Biochemist: An aromatic side chain on a strand, F31, stands out in the patch of the target we're discussing. The target is coenzyme PQQ synthesis protein D from Eubacteriales, and this is its sequence: MKSVPTKNRDIIWQFLKGEAVLLNPIDGSYFGLNSVGSSFWEKVDGKKTIEEILDLLLQEYMVERDVLVRDIEEFVHSMEDKGLISLK

Structural biologist: F31 lies in the stretch S29 to L33. Beside that strand runs a helix with acidic D71 and E74, greasy F75 and M79, and basic K82. So a binder meets an aromatic ring, exposed strand backbone and charges of both signs.

Biochemist: The binder is a nanobody, and it starts as: QVQLVESGGGLVQAGGSLRLSCAASGFTSSRLDFHWYRQAPGKEREWVAAIESDNGETHYADSVKGRFTISRDNAKNTVYLQMNSLKPEDTAVYYCNVEEKLSRGMSGMYWGQGTQVTVSS

Predicted complex (target, then binder):
């Protein structure tokens, strides 16, 4: 939660119908994000901590904090594992 | 490394049968939804069939219902498309597509290179 995510500069992305699609051009993989995941992706700037991003999402979505924390932890882990972000 | 390898395409007479295979490897999740798509020359890519990872439910485009059957061998992580009563309009490159369900809110999407099916009259 205190880590600062940074988008991998090699990742290409765009929005389709308000949801992000991410492409890794090195291996050609594609990733689709839902509404909450897309909003998270938009907030990744290399400056905000995961906790700060979570606090912004809680203002934007009607969801319990403990549910969002669990979902975001899984989401961040998957994104790091797939090389979409790095954590510092 | 993720790989999808289609095989089983070829030339067949109308009324004949072919069985396509899609072998999947290198995925980090076991929750894989498989789809077959096809693309005829000069046409848009068309969805053909799907098999869901969670419940094994199958779905078909109206144009192939009753003629095509999608199935899965979980031990081999391989999906099949049995194509019967083939028609010249089934001529296309057939693509395997996988949706890898990674987390709540994120999925990976992967395509194979395609296998040519040609149905002669």
């Amino acid at each position: 939660m205190k880590s600062v995510p940074t988008k991998n500069r090699d990742i290409i992305w765009q929005f389709l119908k308000g949801e992000a699609v991410l492409l890794n051009p090195i291996d050609g993989s594609y990733f689709g994000l839902n509404s909450v995941g897309s909003s998270f992706w938009e907030k990744v700037d290399g400056k905000k901590t995961i906790e700060e991003i979570l606090d912004l999402l809680l203002q934007e979505y009607m969801v319990e904090r403990d549910v969002l924390v669990r979902d975001i932890e899984e989401f961040v882990h998957s994104m790091e594992d797939k090389g979409l972000i790095s954590l510092k | 490394q993720v790989q999808l390898v289609e095989s089983g395409g070829g030339l067949v007479q109308a009324g004949g049968s072919l069985r396509l295979s899609c072998a999947a490897s290198g995925f980090t999740s076991s929750r894989l939804d498989f789809h077959w798509y096809r693309q005829a020359p000069g046409k848009e890519r068309e969805w053909v069939a799907a098999i869901e990872s969670d419940n094994g439910e199958t779905h078909y485009a109206d144009s192939v219902k009753g003629r095509f059957t999608i199935s899965r061998d979980n031990a081999k992580n391989t999906v099949y498309l049995q194509m019967n009563s083939l028609k010249p309009e089934d001529t296309a490159v057939y693509y395997c597509n996988v949706e890898e369900k990674l987390s709540r809110g994120m999925s990976g999407m992967y395509w194979g290179q395609g296998t040519q099916v040609t149905v002669s009259s």

Structural biologist: Every structure and every binding outcome we discuss is computed, not measured, so whether any of these designs really binds is unknown. The incumbent is the best design so far, and a variant replaces it only if its predicted binding is better.

Biochemist: Start in the third binding loop, CDR3. E100 is acidic and S103 is small and polar. Is the E100Y, S103I variant predicted to strengthen or weaken binding to the target?

Structural biologist: Predicted to weaken it, so the starting design remains the incumbent. Neither design has a pose reliable enough to read contacts from. The swaps remove a negative charge and a small polar group, but they came together, so neither can be blamed alone.

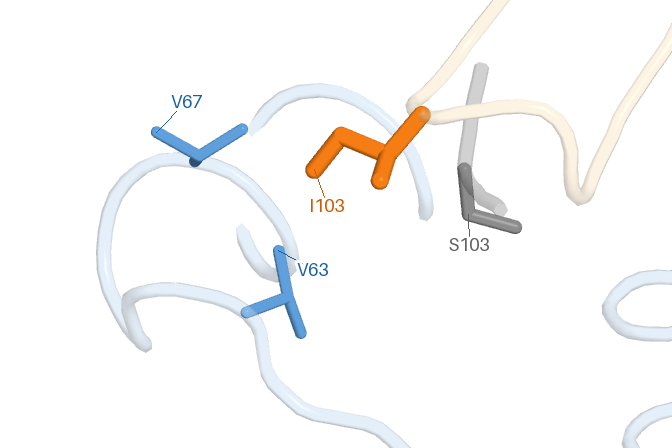
Close-up of S103I, with the old binder laid onto the new pose: old side chain gray, new one orange, and target residues V63 and V67 blue. Each close-up shows one of several predicted models, with close polar atoms joined by dashes; the discussion ignores those that don't recur across predictions.

Biochemist: Now S103F with G105V, an aromatic ring and a branched side chain where there were a hydroxyl and no side chain at all. True or false: this pair would cost the binder some of its predicted binding.

Structural biologist: True, predicted binding is lost, and the incumbent stays. The placement is again too uncertain to list contacts. Added bulk in this short stretch may be poorly tolerated, though the pair doesn't say at which position.

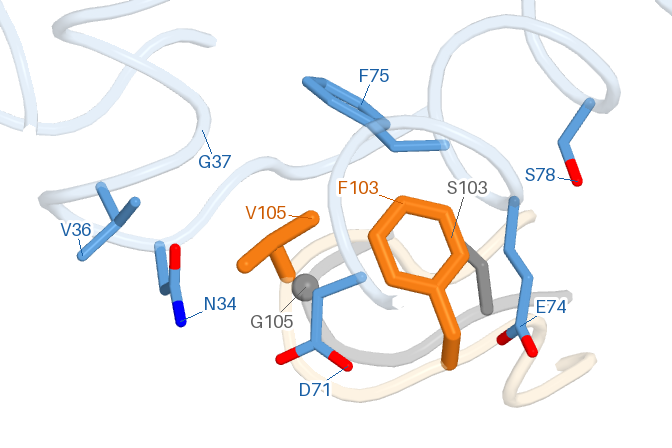
Close-up of S103F and G105V, with target residues including N34, D71, E74, F75 and S78.

Biochemist: Further along the loop, G108N adds a polar side chain and Y110H trades a phenol for a smaller imidazole. Predicted gain, loss or no change?

Structural biologist: Loss, by prediction, and the incumbent is kept. With no dependable contacts before or after, the cause stays open. One possibility is the loss of tyrosine's larger aromatic surface, but G108N changed too.

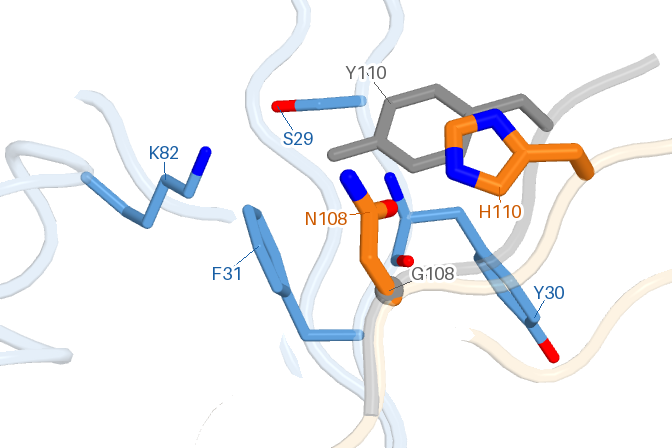
Close-up of G108N and Y110H, with target residues S29, Y30, F31 and K82.

Biochemist: Move to the second loop, CDR2, where D54Q replaces a negative charge with a neutral amide. Is that variant predicted to strengthen or weaken binding to the target?

Structural biologist: Neither; predicted binding stays about the same, and the incumbent is unchanged. No trustworthy contact is assigned to D54 or Q54. The simplest inference is that this charge isn't doing much for binding.

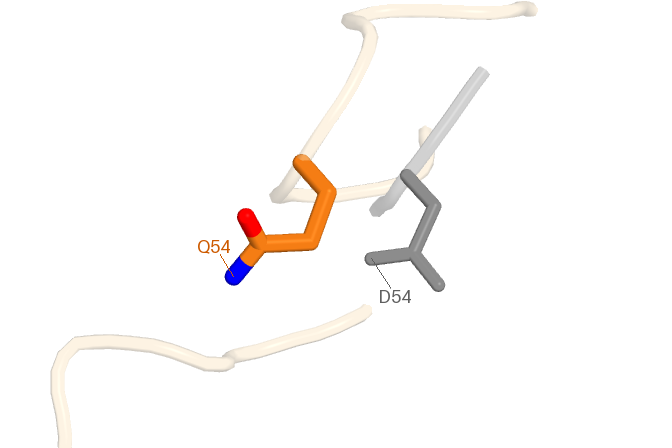
Close-up of D54Q, with no target residue close enough to be drawn.

Biochemist: Back in CDR3, S103Q and M106Q put two longer amides in the loop, one of them replacing a greasy methionine. True or false: the pair would cost the binder some of its predicted binding.

Structural biologist: True, a loss is predicted, and the incumbent holds. The contacts can't be read with confidence. Giving up methionine's nonpolar surface is a plausible cost, but S103Q isn't excluded.

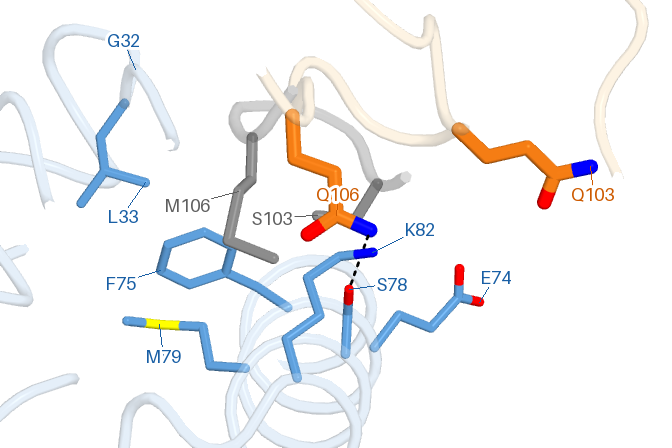
Close-up of S103Q and M106Q, with target residues including L33, E74, F75, M79 and K82.

Biochemist: L102V shortens a greasy side chain near the start of that stretch. Predicted gain, loss or no change?

Structural biologist: No change is predicted, so the incumbent stays. The pose is still unreliable on both sides of the swap. Valine is also nonpolar, which may be why little shifts.

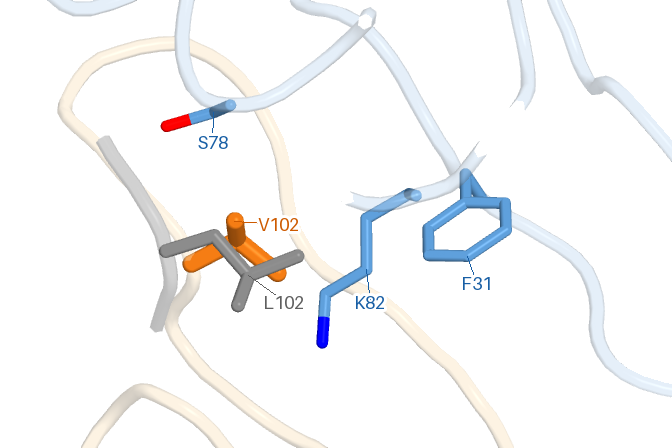
Close-up of L102V, with target residues F31, S78 and K82.

Biochemist: And L102I, which keeps leucine's size but moves the branch? Is it predicted to strengthen or weaken binding?

Structural biologist: Neither; the prediction is about level with the incumbent, which is retained. No contacts can be compared. Like valine, isoleucine keeps the position nonpolar.

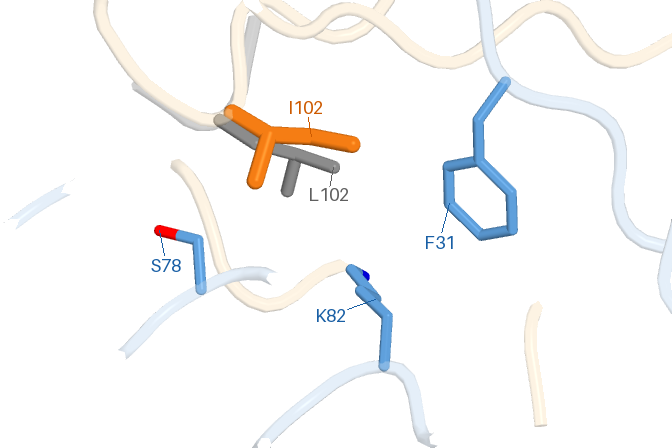
Close-up of L102I, with target residues F31, S78 and K82.

Biochemist: L102M comes with Y110L, so a flexible greasy chain goes in and an aromatic ring goes out. True or false: the pair would cost the binder some of its predicted binding.

Structural biologist: True, predicted binding falls, and the incumbent remains. The uncertain pose gives no contact to explain it. Both swaps keep nonpolar character, but Y110L removes an aromatic ring and a hydroxyl, which may matter.

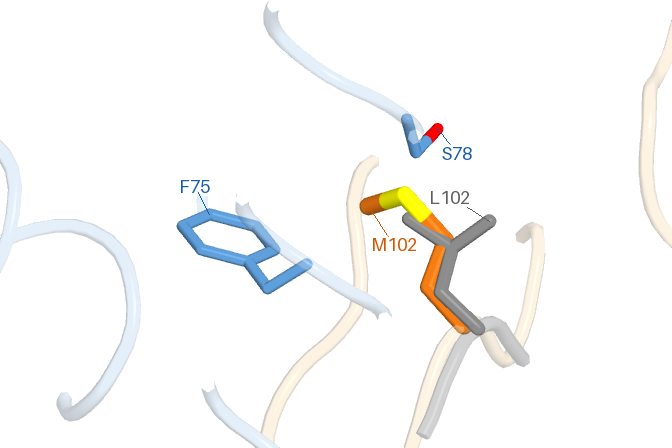
Close-up of L102M, with the old binder laid onto the new pose and target residues F75 and S78.

Biochemist: Next, L102I again, now joined by S103L. Predicted gain, loss or no change?

Structural biologist: Loss, by prediction, and the incumbent stays. This one is more informative: L102I alone is predicted to be neutral, so the drop points to S103L, at least alongside I102. A larger, greasy side chain seems to suit position 103 less well than serine, though no reliable contacts show why.

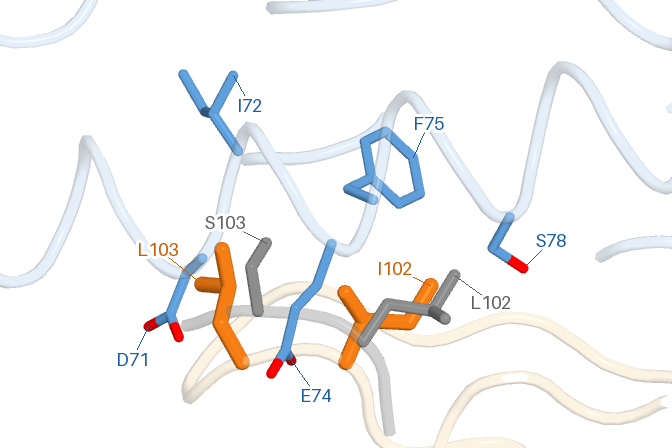
Close-up of L102I and S103L, with the old binder laid onto the new pose and target residues including D71, E74, F75 and S78.

Biochemist: E100R, by itself, reverses a charge. Is the variant predicted to strengthen or weaken binding to the target?

Structural biologist: Predicted to weaken it, so the incumbent keeps E100. As a single swap, it carries the loss alone. The change of charge is the likeliest reason, but no dependable contact identifies a partner.

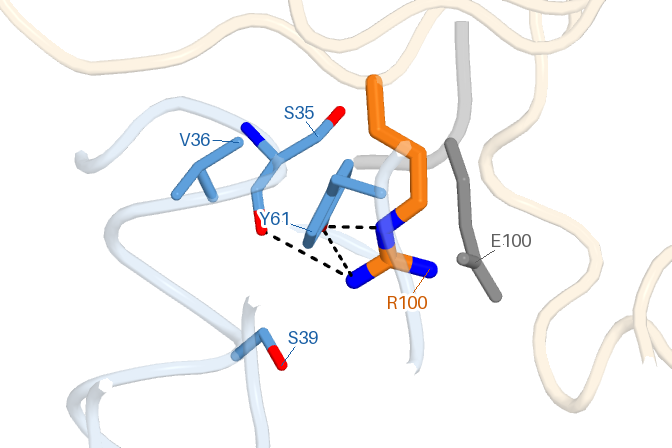
Close-up of E100R, with the old binder laid onto the new pose and target residues S35, V36, S39 and Y61.

Biochemist: E100Q removes the charge but keeps a similar shape, and S103M adds a long greasy chain. True or false: together they would cost the binder some of its predicted binding.

Structural biologist: True, a loss is predicted, and the incumbent is unchanged. The loss of negative charge at 100 and the added bulk at 103 are both candidates. The contacts remain too uncertain to choose between them.

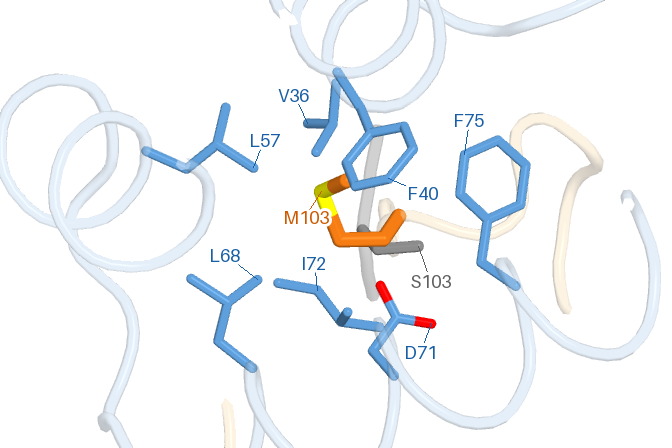
Close-up of S103M, with the old binder laid onto the new pose and target residues including F40, L57, L68, D71 and F75.

Biochemist: L102G strips away a side chain, while G105P puts a rigid ring into the backbone. Predicted gain, loss or no change?

Structural biologist: Loss, by prediction, and the incumbent stays. Glycine gives up leucine's nonpolar surface and proline restricts the loop, so either could hurt. No trusted pose separates them.

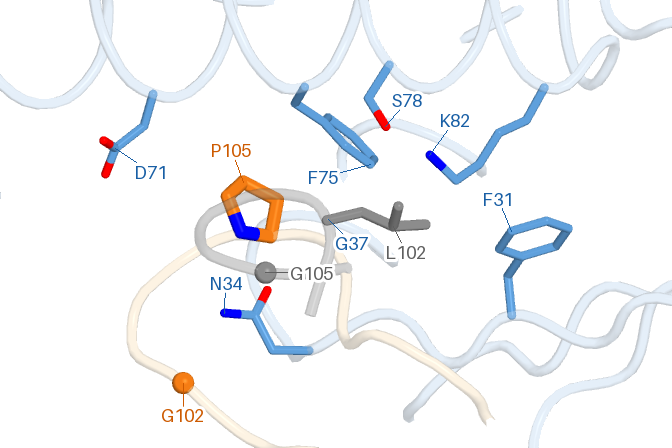
Close-up of L102G and G105P, with target residues including F31, N34, D71, F75 and K82.

Biochemist: Now G105A alone, which adds a single methyl. Is it predicted to strengthen or weaken binding to the target?

Structural biologist: Predicted to strengthen it, so this variant becomes the incumbent. Contacts can now be read: A105 pairs backbone to backbone with the target's N34 and rests against F75. The small nonpolar methyl plausibly suits that aromatic neighbor, though G105 offers no reliable contacts for comparison.

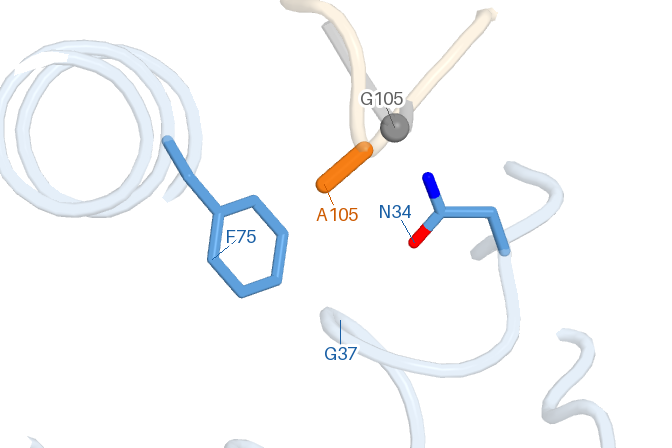
Close-up of G105A, with target residues N34, G37 and F75.

Biochemist: Onto that incumbent go R31K, in the first loop, CDR1, and G108E, in CDR3. G108 has only slight contact with the target's Y30 and F31. True or false: the pair would cost the binder some of its predicted binding.

Structural biologist: False; it is predicted to gain binding, and it becomes the incumbent. E108 lies against F31 and forms a salt bridge with K82, a natural match of opposite charges. R104's backbone also gains a hydrogen bond to E74. Position 31 has no steady target contact before or after, so the contacts favor G108E as the source, but the swaps weren't separated.

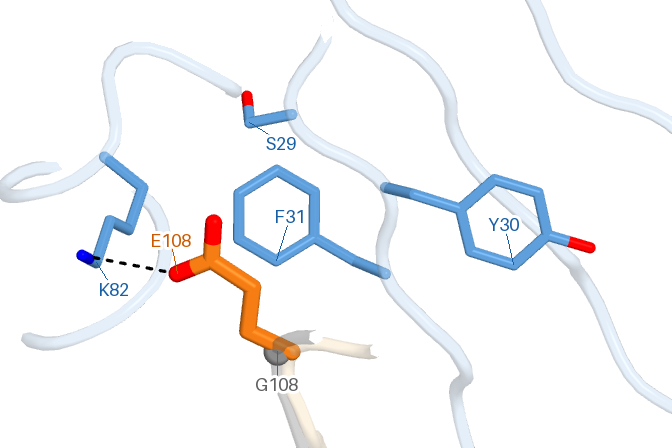
Close-up of G108E, with target residues S29, Y30, F31 and K82.

Biochemist: S103 touches E74 in that incumbent, and R104 forms a salt bridge with D71 plus backbone hydrogen bonds to N34 and E74. What do S103N and R104K give: predicted gain, loss or no change?

Structural biologist: No change is predicted, and the incumbent keeps S103 and R104. N103 still touches E74, adds F75 and gains a hydrogen bond to S78. K104 keeps the D71 salt bridge, as its positive charge allows, and the N34 bond, but loses the one to E74. Elsewhere, M106 gains contact with K82 while L102's backbone loses its bond to S78. These gains and losses may offset each other.

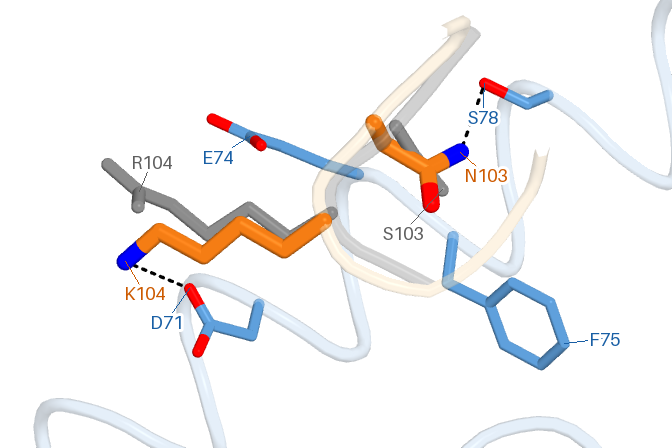
Close-up of S103N and R104K, with target residues D71, E74, F75 and S78.

Biochemist: S107 pairs backbone to backbone with the target's G32, and M109 does the same with Y30 while also packing against it. Is the S107Y, M109I variant predicted to strengthen or weaken binding?

Structural biologist: Predicted to strengthen it, so it becomes the incumbent. Both backbone pairings survive. Y107 now also covers G32, and I109 reaches F31 as well as Y30. The extra nonpolar contact is a reasonable explanation, but the pair doesn't show which swap matters more.

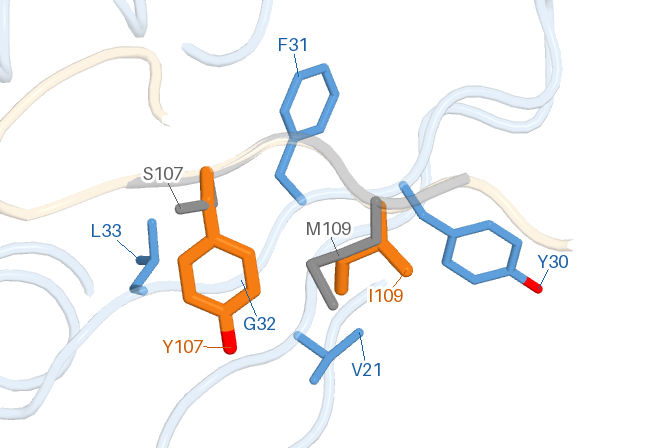
Close-up of S107Y and M109I, with target residues V21, Y30, F31, G32 and L33.

Biochemist: In this incumbent, L102 packs against F31 and K82, and its backbone bonds to S78. E108 holds its salt bridge with K82. True or false: L102A with E108I would cost the binder some of its predicted binding.

Structural biologist: True, and the predicted loss is large; the incumbent stays. A102 keeps the backbone bond but loses the packing on F31 and K82. I108 still touches F31 but, being uncharged, can't form the salt bridge. W111 gains contact with Y30, which evidently doesn't compensate. The shares of the two swaps remain unknown.

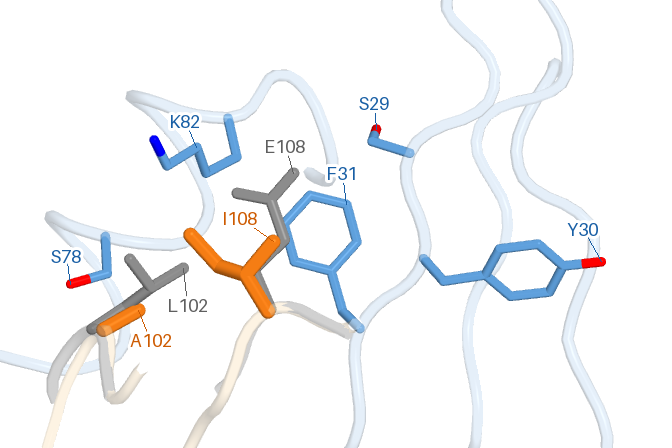
Close-up of L102A and E108I, with target residues S29, Y30, F31, S78 and K82.

Biochemist: M106 sits among F31, L33, F75, S78, M79 and L84. M106L changes its shape, and Y107S restores the earlier serine. Predicted gain, loss or no change?

Structural biologist: No change is predicted, so the incumbent keeps M106 and Y107. L106 touches the same six residues, fitting a pocket that accepts either greasy side chain. S107 keeps the backbone pairing with G32 but loses the packing there, and R104's backbone bond to E74 disappears. Those losses don't register in the overall prediction.

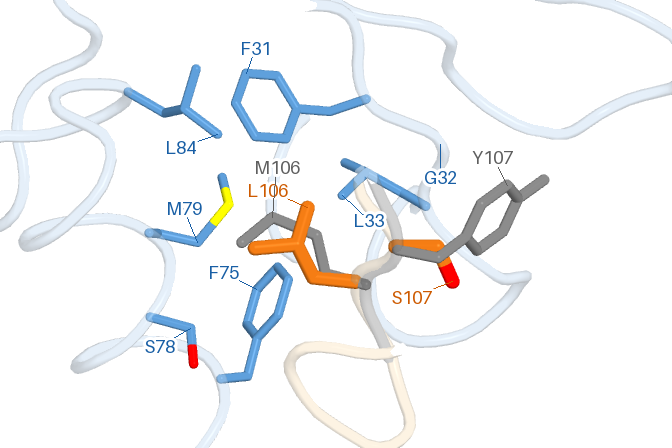
Close-up of M106L and Y107S, with target residues F31, G32, L33, F75, S78, M79 and L84.

Biochemist: So which design ends up best?

Structural biologist: The S107Y, M109I variant, which also carries G105A, R31K and G108E. It is predicted to bind far better than the starting design, and its modelled interface earns moderate confidence. Its sequence is: QVQLVESGGGLVQAGGSLRLSCAASGFTSSKLDFHWYRQAPGKEREWVAAIESDNGETHYADSVKGRFTISRDNAKNTVYLQMNSLKPEDTAVYYCNVEEKLSRAMYEIYWGQGTQVTVSS

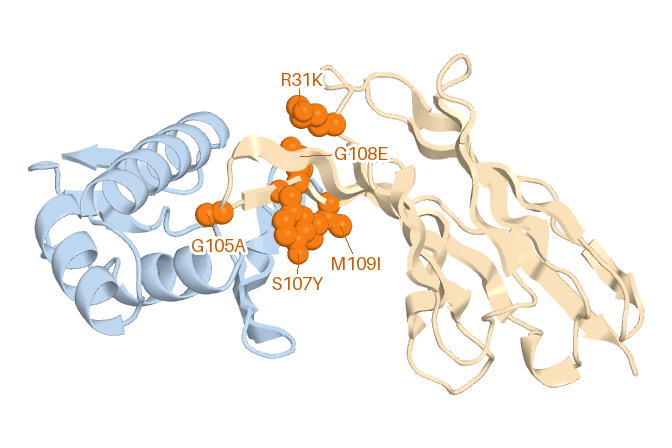
The whole final complex, with the target pale blue, the binder pale orange, and the side chains that differ from the start shown as orange spheres.

Biochemist: What does this target want from a binder?

Structural biologist: The predictions favor a CDR3 that lies along the strand, with the backbones of 105, 107 and 109 pairing with N34, G32 and Y30. Around that:

At 102, they favor a greasy side chain. Valine and isoleucine are tolerated alone, while alanine and glycine appear only in losing pairs. At 103, small and polar looks safest: asparagine is neutral in its pair, and the larger replacements all sit in losing ones. At 104, a positive charge answers D71.

Biochemist: And the rest of the loop?

Structural biologist: Alanine at 105 has the clearest support, as a single swap; valine and proline there came only in losing pairs. Position 106 wants a nonpolar side chain for the greasy pocket, with methionine or leucine both plausible. At 107, tyrosine adds contact, but its own benefit is unproven. Glutamate at 108 suits K82, and isoleucine at 109 suits Y30 and F31, though both arrived with partners.

Biochemist: What should be avoided?

Structural biologist: Reversing the charge at 100, which is predicted to hurt by itself even though E100 has no listed contact in the final pose. Be wary, too, of bulk at 103, of losing the greasy side chain at 102 along with the acid at 108, and of replacing Y110, since both attempts came in losing pairs.